# Nanobody variants against the inhibitor of trypsin and Hageman factor

Target, a plant inhibitor of trypsin and Hageman factor: MSSECQGKSSWPELLGVSGATAVAIIERENPLVTAIIVPPGSSVIFDFCCDRVWVYVDNNGNVDRVPRIG

Starting nanobody (VHH): ELQLVESGGGLVQAGGSLTVSCAASGFPDKINRMGWSRQAPGKERELVAAISDKGETFYADTVKGRFTISRDNAKNTLYLQMNSLKPEDTAMYYCAALVIRKKNGLYKLSVYWGQGTQVTVSG

Backbone model:
């Protein structure tokens, strides 16, 4: 397991931003990751992956947790 | 219709072993991740173990070393082998399937749950 992930790894500034806008910003700022929207009430605790960012959204579709690589 | 059907639950003595299984039907070509969660009376549902479509596994600290998750991709069936069972493992065990799909240009996670199978550990 590599402990080294490349590029920007956390987007605290995206709290409250729409999921679609957040995905676009994340993938623009780190082109090595895929951002995946997680709808409300879902739990995602499986593994750590350097090429993935979970984008948690509330019922209005707005980011409600800091997106980060994982 | 998408379905997850758990089976194999039952009553077992502390220190014993049990295997629960989950049959998935009606799902698209690939289920990205499957897992087991459990819920004891009066407690919140907690993730127990999960496995990715590439075979990568996760275990909660409370079951690590005692439980083994596996899946049969040909049958879309998930298994949880539970050894050295403790009364604290008593719970309803739920199967989950996680599917990542691209829709309208965005990747989104969909989560599906089964009805659960009861595991009761006495002693």
């Amino acid at each position: 397991m590599s402990s080294e992930c490349q590029g920007k790894s956390s987007w605290p500034e995206l709290l409250g931003v729409s999921g679609a806008t957040a995905v676009a910003i994340i993938e623009r700022e780190n082109p090595l990751v895929t951002a995946i929207i997680v709808p409300p009430g879902s739990s995602v605790i499986f593994d750590f992956c350097c090429d993935r960012v979970w984008v948690y959204v509330d019922n209005n579709g707005n980011v409600d947790r800091v997106p980060r690589i994982g | 219709e998408l379905q997850l059907v758990e089976s194999g639950g039952g009553l077992v003595q502390a220190g014993g072993s049990l295997t629960v299984s989950c049959a998935a039907s009606g799902f698209p070509d690939k289920i990205n991740r499957m897992g087991w969660s459990r819920q004891a009376p009066g407690k919140e549902r907690e993730l127990v173990a999960a496995i990715s479509d590439k075979g990568e596994t996760f275990y909660a600290d409370t079951v690590k070393g005692r439980f083994t998750i596996s899946r049969d991709n040909a049958k879309n069936t998930l298994y949880l082998q539970m050894n050295s069972l403790k009364p604290e493992d008593t719970a309803m065990y739920y199967c989950a399937a996680l599917v990542i799909r691209k829709k309208n240009g965005l990747y989104k996670l969909s989560v599906y749950w089964g009805q659960g199978t009861q595991v009761t550990v006495s002693g």

The site comprised a target strand (T34 to V38), a helix patch (A20, V23) and a loop bearing V44, I45, F46 and D47, with R52 and W54 nearby. The binder's CDR3 paired with the strand, while CDR1, CDR2 and the framework met the loop. Numbering is sequential along each chain and follows no antibody scheme.

Nothing was tested at the bench: all structures and binding effects were computed. Each design was compared with the parent sequence, the best one up to that point.

## I100M

In the binder's CDR3, I100 rested against target I36. I100M was predicted to disfavor binding. The variant could not be placed reliably on the target, but branched isoleucine may fit this strand better than flexible methionine. I100 stayed.

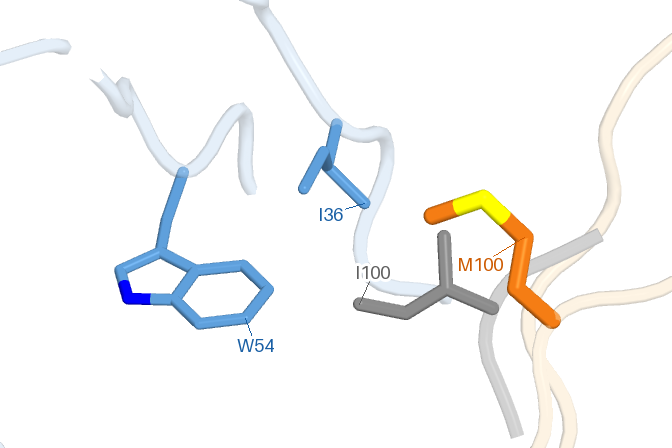
I100M overlaid on the parent pose near target I36 and W54, with the old side chain gray, the new one orange and target residues blue. Only one of the repeated predictions is pictured each time, with dashes for its possible hydrogen bonds; the text follows the consensus of the predictions, so the two can differ.

## L109A

CDR3 residue L109 touched target V38 and made a backbone hydrogen bond with I37. By prediction, L109A left the binder holding the target more tightly. Alanine lost the V38 contact but kept the bond, suggesting that the backbones pair more comfortably with little bulk here. L109A was carried forward.

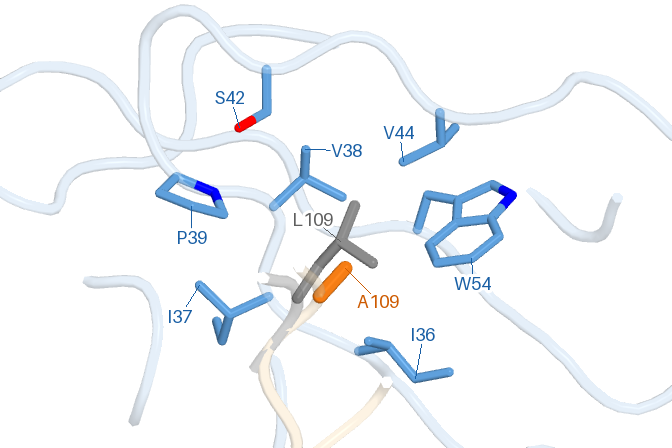
L109A beside target I36 to P39, S42, V44 and W54.

## R33M

In CDR1, R33 formed a salt bridge with target D47 but lay near the target's like-charged R52. Predicted binding of R33M versus the parent sequence was about equivalent. Methionine lay against F46 and D47, and binder A96 also reached F46. Added packing and less repulsion may have offset the lost salt bridge. R33 was retained.

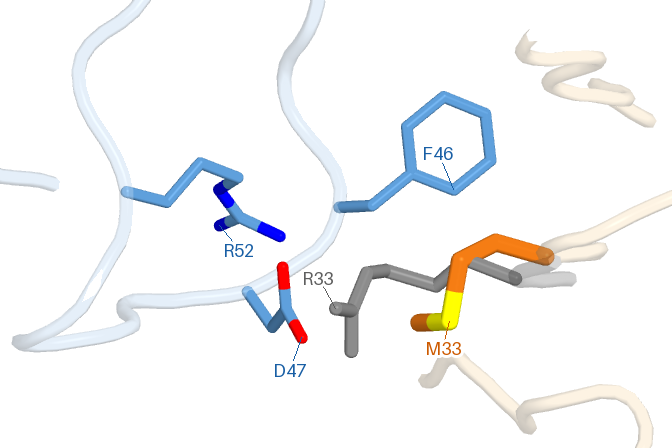
R33M with target F46, D47 and R52.

## K108W/A109Y

In CDR3, K108 leaned on target I37 and A109 bonded to its backbone. Carrying K108W/A109Y, the binder was expected to attach less firmly. W108 touched I37 and P39. Y109 kept the backbone bond, added a hydrogen bond to the S43 backbone and spread over V38, P39, S42 to V44 and W54. The rings may have crowded the pairing despite these extra contacts, though their effects could not be separated. Neither was kept.

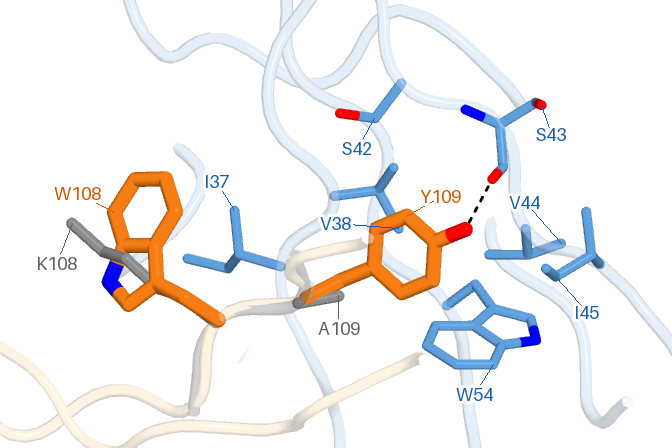
K108W/A109Y near target I37, V38, S42 to I45 and W54.

## R33K

This design put lysine in place of the binder arginine paired with target D47. R33K was a large predicted setback for binding and was dropped. No dependable complex emerged to explain why, but positive charge alone was apparently insufficient here.

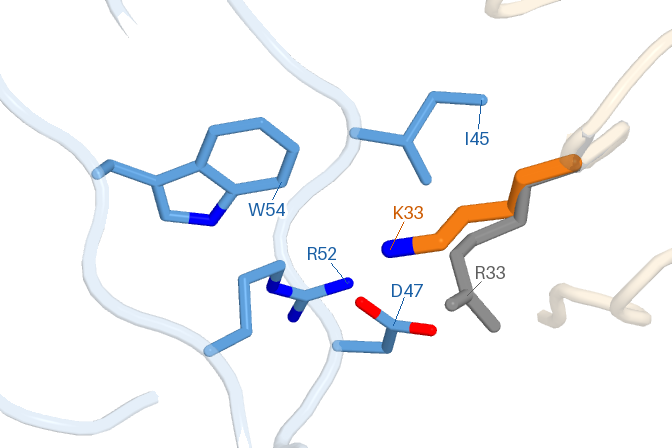
R33K overlaid on the parent pose near target I45, D47, R52 and W54.

## L106Y

CDR3 residue L106 covered A20 and V23 on the target helix. With L106Y swapped in, the nanobody ended up a weaker predicted binder. Tyrosine met the same residues, while framework L47 lost contact with target F46. This small nonpolar patch may suit leucine better than a bulkier ring. L106 stayed.

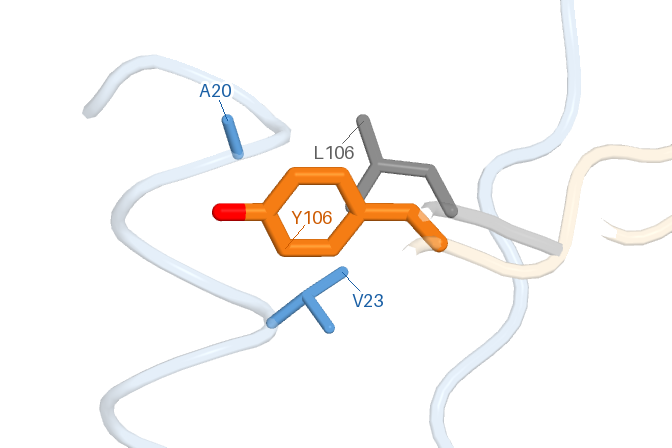
L106Y against target A20 and V23.

## R33F

Phenylalanine replaced binder R33, the salt-bridge partner of target D47. R33F had a roughly neutral predicted influence on binding. Like methionine, the ring contacted target F46 and D47, again suggesting that nonpolar packing can stand in for the charge pair. The parent sequence was unchanged.

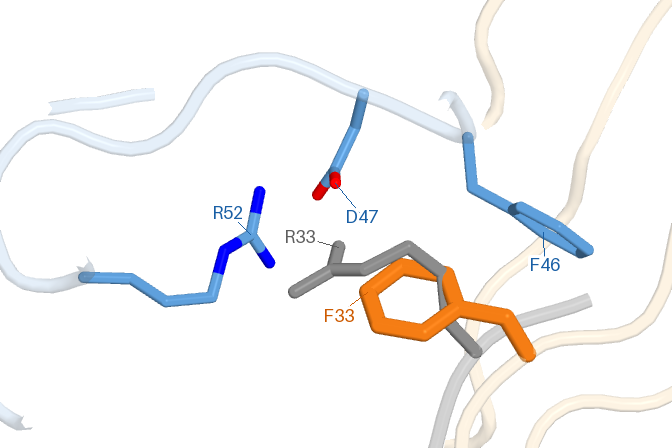
R33F with target F46, D47 and R52.

## A97L

CDR3 residue A97 had no lasting contact with the target. In the model, A97L left the nanobody binding about as tightly. Leucine made no steady contact either, which probably explains the tolerance. It was not adopted.

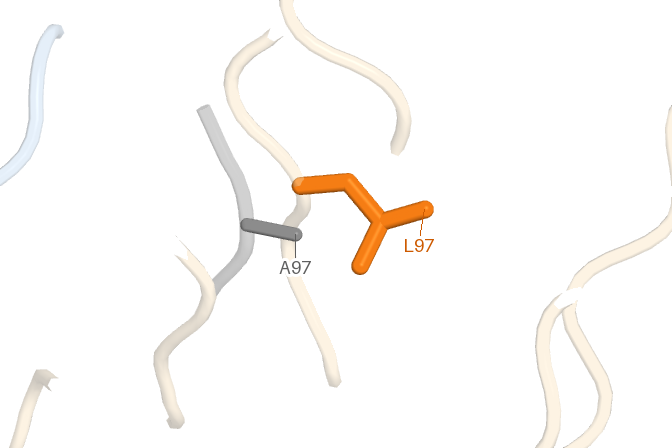
A97L, with no target residue close enough to draw.

## L98Y

CDR3 residue L98 only grazed target W54. Against the parent sequence, L98Y was predicted to be far weaker and was discarded. The model found no convincing placement for it. A rigid ring with a polar hydroxyl may not fit the space beside W54.

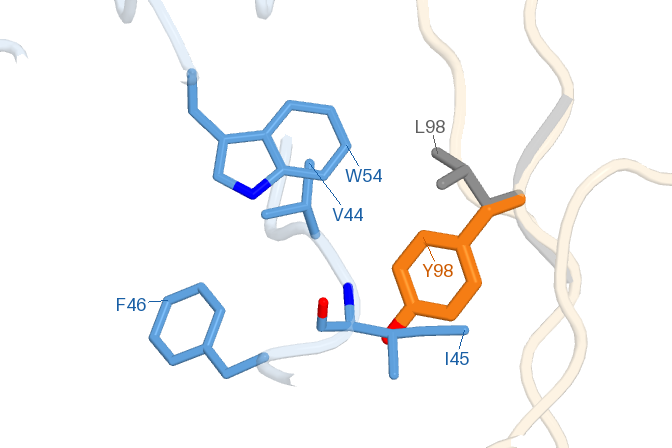
L98Y overlaid on the parent pose near target V44, I45, F46 and W54.

## A109W

Binder A109 held target I37 through the backbone alone. Carrying A109W, the binder was expected to attach far less firmly. Its bound arrangement was uncertain, but the result fit the idea that bulk here disturbs strand pairing. Alanine stayed.

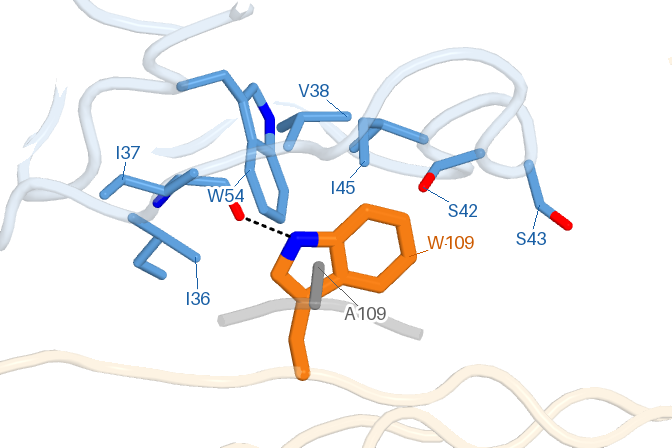
A109W near target I36 to V38, S42, S43, I45 and W54.

## V111T

CDR3 residue V111 lightly brushed target S43 and V44. Introduced into this binder, V111T was an essentially neutral change for predicted binding. Threonine hydrogen-bonded to the S43 backbone, and binder W113 also bonded to S43. The new bonds may only have repaid the cost of removing water from polar groups. V111 was retained.

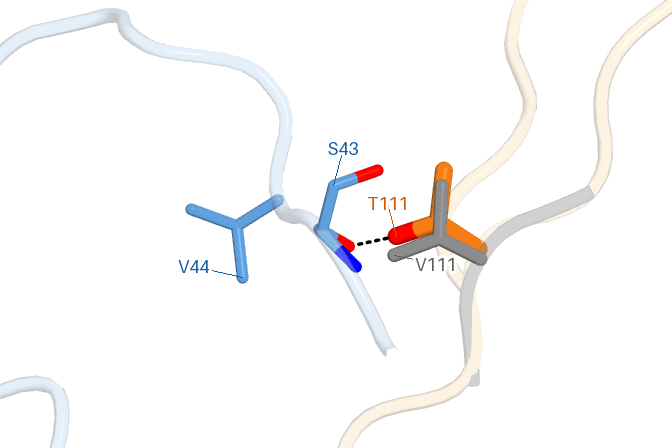
V111T beside target S43 and V44.

## Y107K

CDR3 residue Y107 lay across target T34 and I36 and shared a backbone hydrogen bond with I37. With Y107K swapped in, the design was predicted to bind much like the parent sequence. Lysine preserved all these contacts, its long hydrocarbon stem presumably standing in for the ring. It was not carried forward.

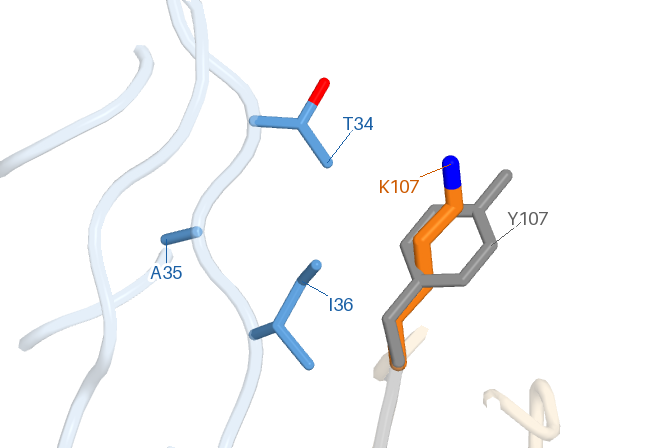
Y107K along target T34, A35 and I36.

## M34F/L98W

M34 in CDR1 had no steady target contact, and binder L98 just reached target W54. M34F/L98W was predicted to strongly disfavor binding, and both were dropped. No trustworthy complex resulted. Crowding at position 98 would agree with L98Y, but M34F could also have contributed.

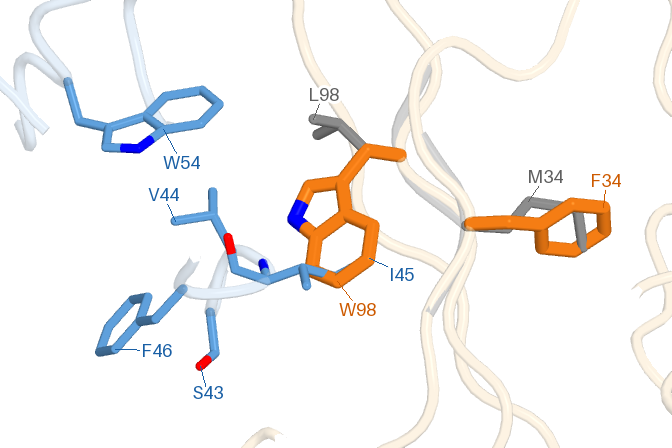
M34F/L98W overlaid on the parent pose near target S43 to F46 and W54.

## V111W

Binder V111 sat at the edge of contact with target S43 and V44. By prediction, V111W left the nanobody binding less tightly. Tryptophan pressed against target S42, S43 and W54, the binder shifted, and its K108 lost contact with target I37. Making room for the ring probably disturbed the fit along the strand. Valine stayed.

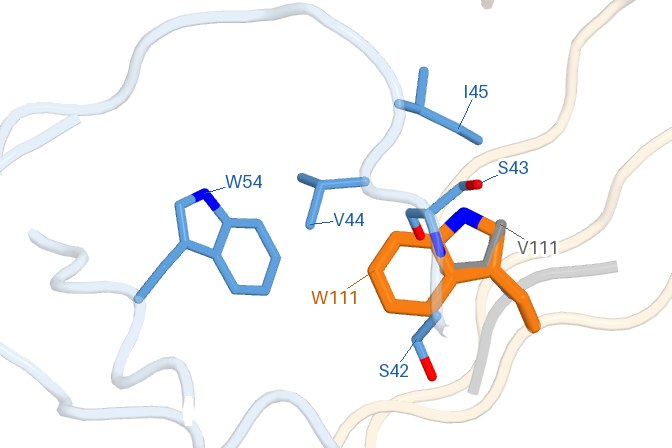
V111W near target S42 to I45 and W54.

## A50L

In the parent sequence, CDR2 residue A50 made no persistent target contact. Predicted binding of A50L was far weaker by comparison, and the substitution was dropped. No reliable contacts could be read. Since A50 had touched target F46 in the starting design, leucine may have taken space that this ring needs.

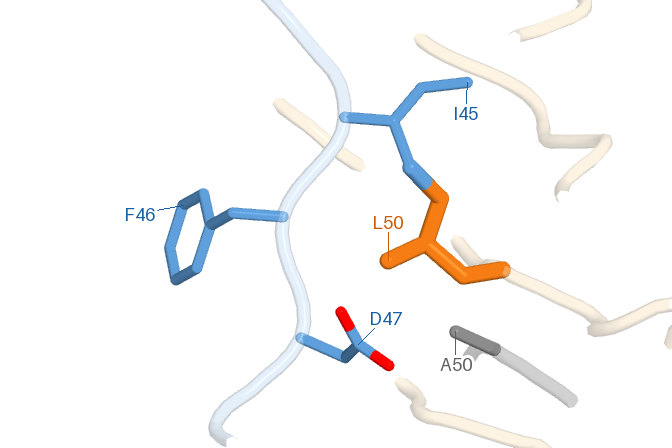
A50L near target I45, F46 and D47.

## K30G/F58N

K30 in CDR1 had no steady target contact, while F58 in CDR2 skimmed target F46. Carrying K30G/F58N, the binder was expected to attach more firmly. N58 hydrogen-bonded to the F46 backbone and touched target D47, whereas G30 gained no contact. The new bond is a plausible cause, but glycine could also have altered CDR1, and neither substitution was tried alone. Both were carried forward.

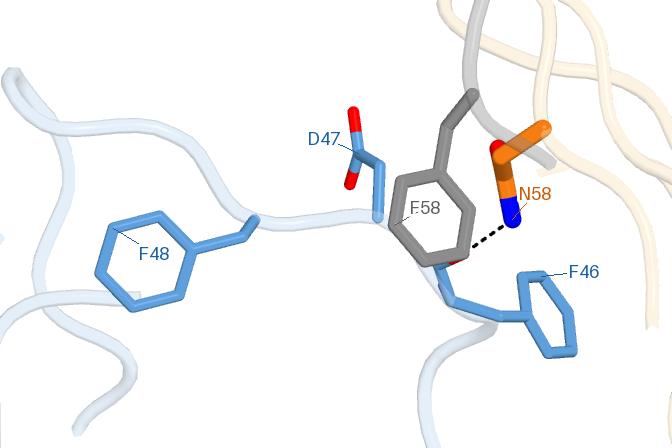
F58N beside target F46, D47 and F48.

## A109Y

Binder A109 still bonded to the backbone of target I37. Introduced alone into the new parent sequence, A109Y was a large predicted setback and was discarded. The model could not settle on a complex. As with tryptophan, the ring was probably too large for this position.

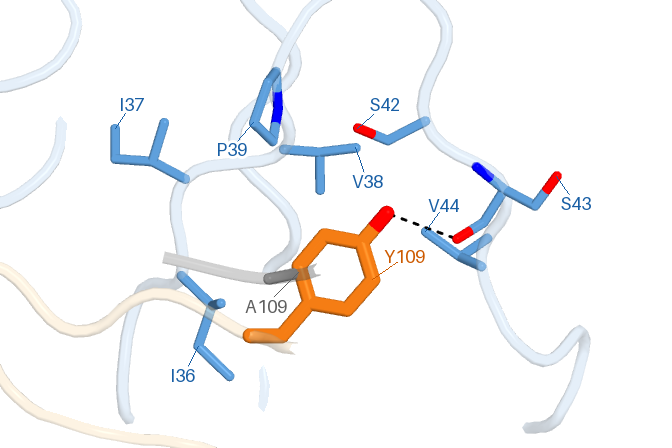
A109Y near target I36 to P39 and S42 to V44.

## P28T

CDR1 residue P28 had no stable contact with the target. With P28T swapped in, the nanobody ended up a far stronger predicted binder. Threonine made no steady contact either, and binder N58 stopped touching target D47, so the contacts did not explain the gain. Removing proline's backbone constraint may have let CDR1 take a more suitable shape. P28T was kept.

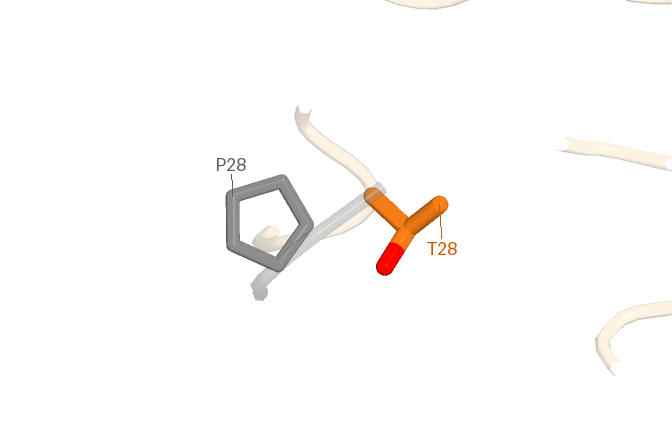
P28T, with no target residue close enough to draw.

## P28T/K30G/F58N/L109A

The best design overall carried these four substitutions. Its predicted binding was far better than that of the start, and its interface was modelled with confidence.

Final sequence: ELQLVESGGGLVQAGGSLTVSCAASGFTDGINRMGWSRQAPGKERELVAAISDKGETNYADTVKGRFTISRDNAKNTLYLQMNSLKPEDTAMYYCAALVIRKKNGLYKASVYWGQGTQVTVSG

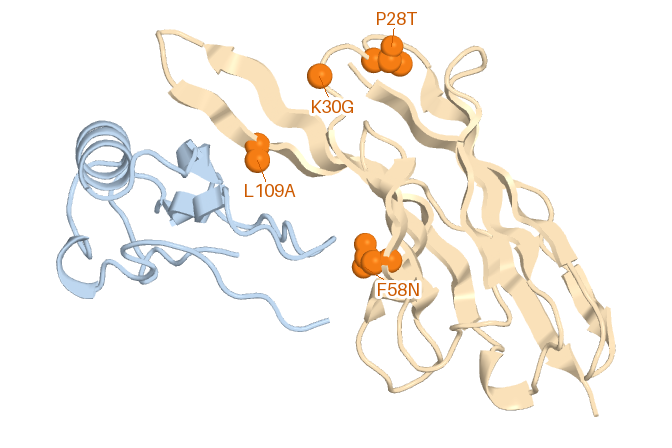
The final complex, with the target pale blue, the binder pale orange and the side chains that differ from the start as orange spheres.

## What this target wants from a binder

The predictions favored a CDR3 paired with the target strand through backbone hydrogen bonds from binder positions 107 and 109 to target I37. Position 109 did best as alanine, while 107 accepted tyrosine or lysine. Around this pairing, binder I100 met target I36, K108 met I37, and L106 covered the helix at A20 and V23. Branched aliphatic side chains were preferred at 100 and 106.

The other anchor was target F46, surrounded in the final model by binder R33, L47, A50, A96, L98 and V111, with N58 bonded to its backbone. The predictions favored a small residue at 50, leucine at 98 and compact valine or threonine at 111. Position 33 accepted arginine, methionine or phenylalanine. Away from direct contact, T28 was favored, as was G30 when introduced with N58.

The predictions argued against lysine at 33, methionine at 100, leucine at 50 and large aromatic rings at 98, 106, 109 and 111, even where a ring added contacts.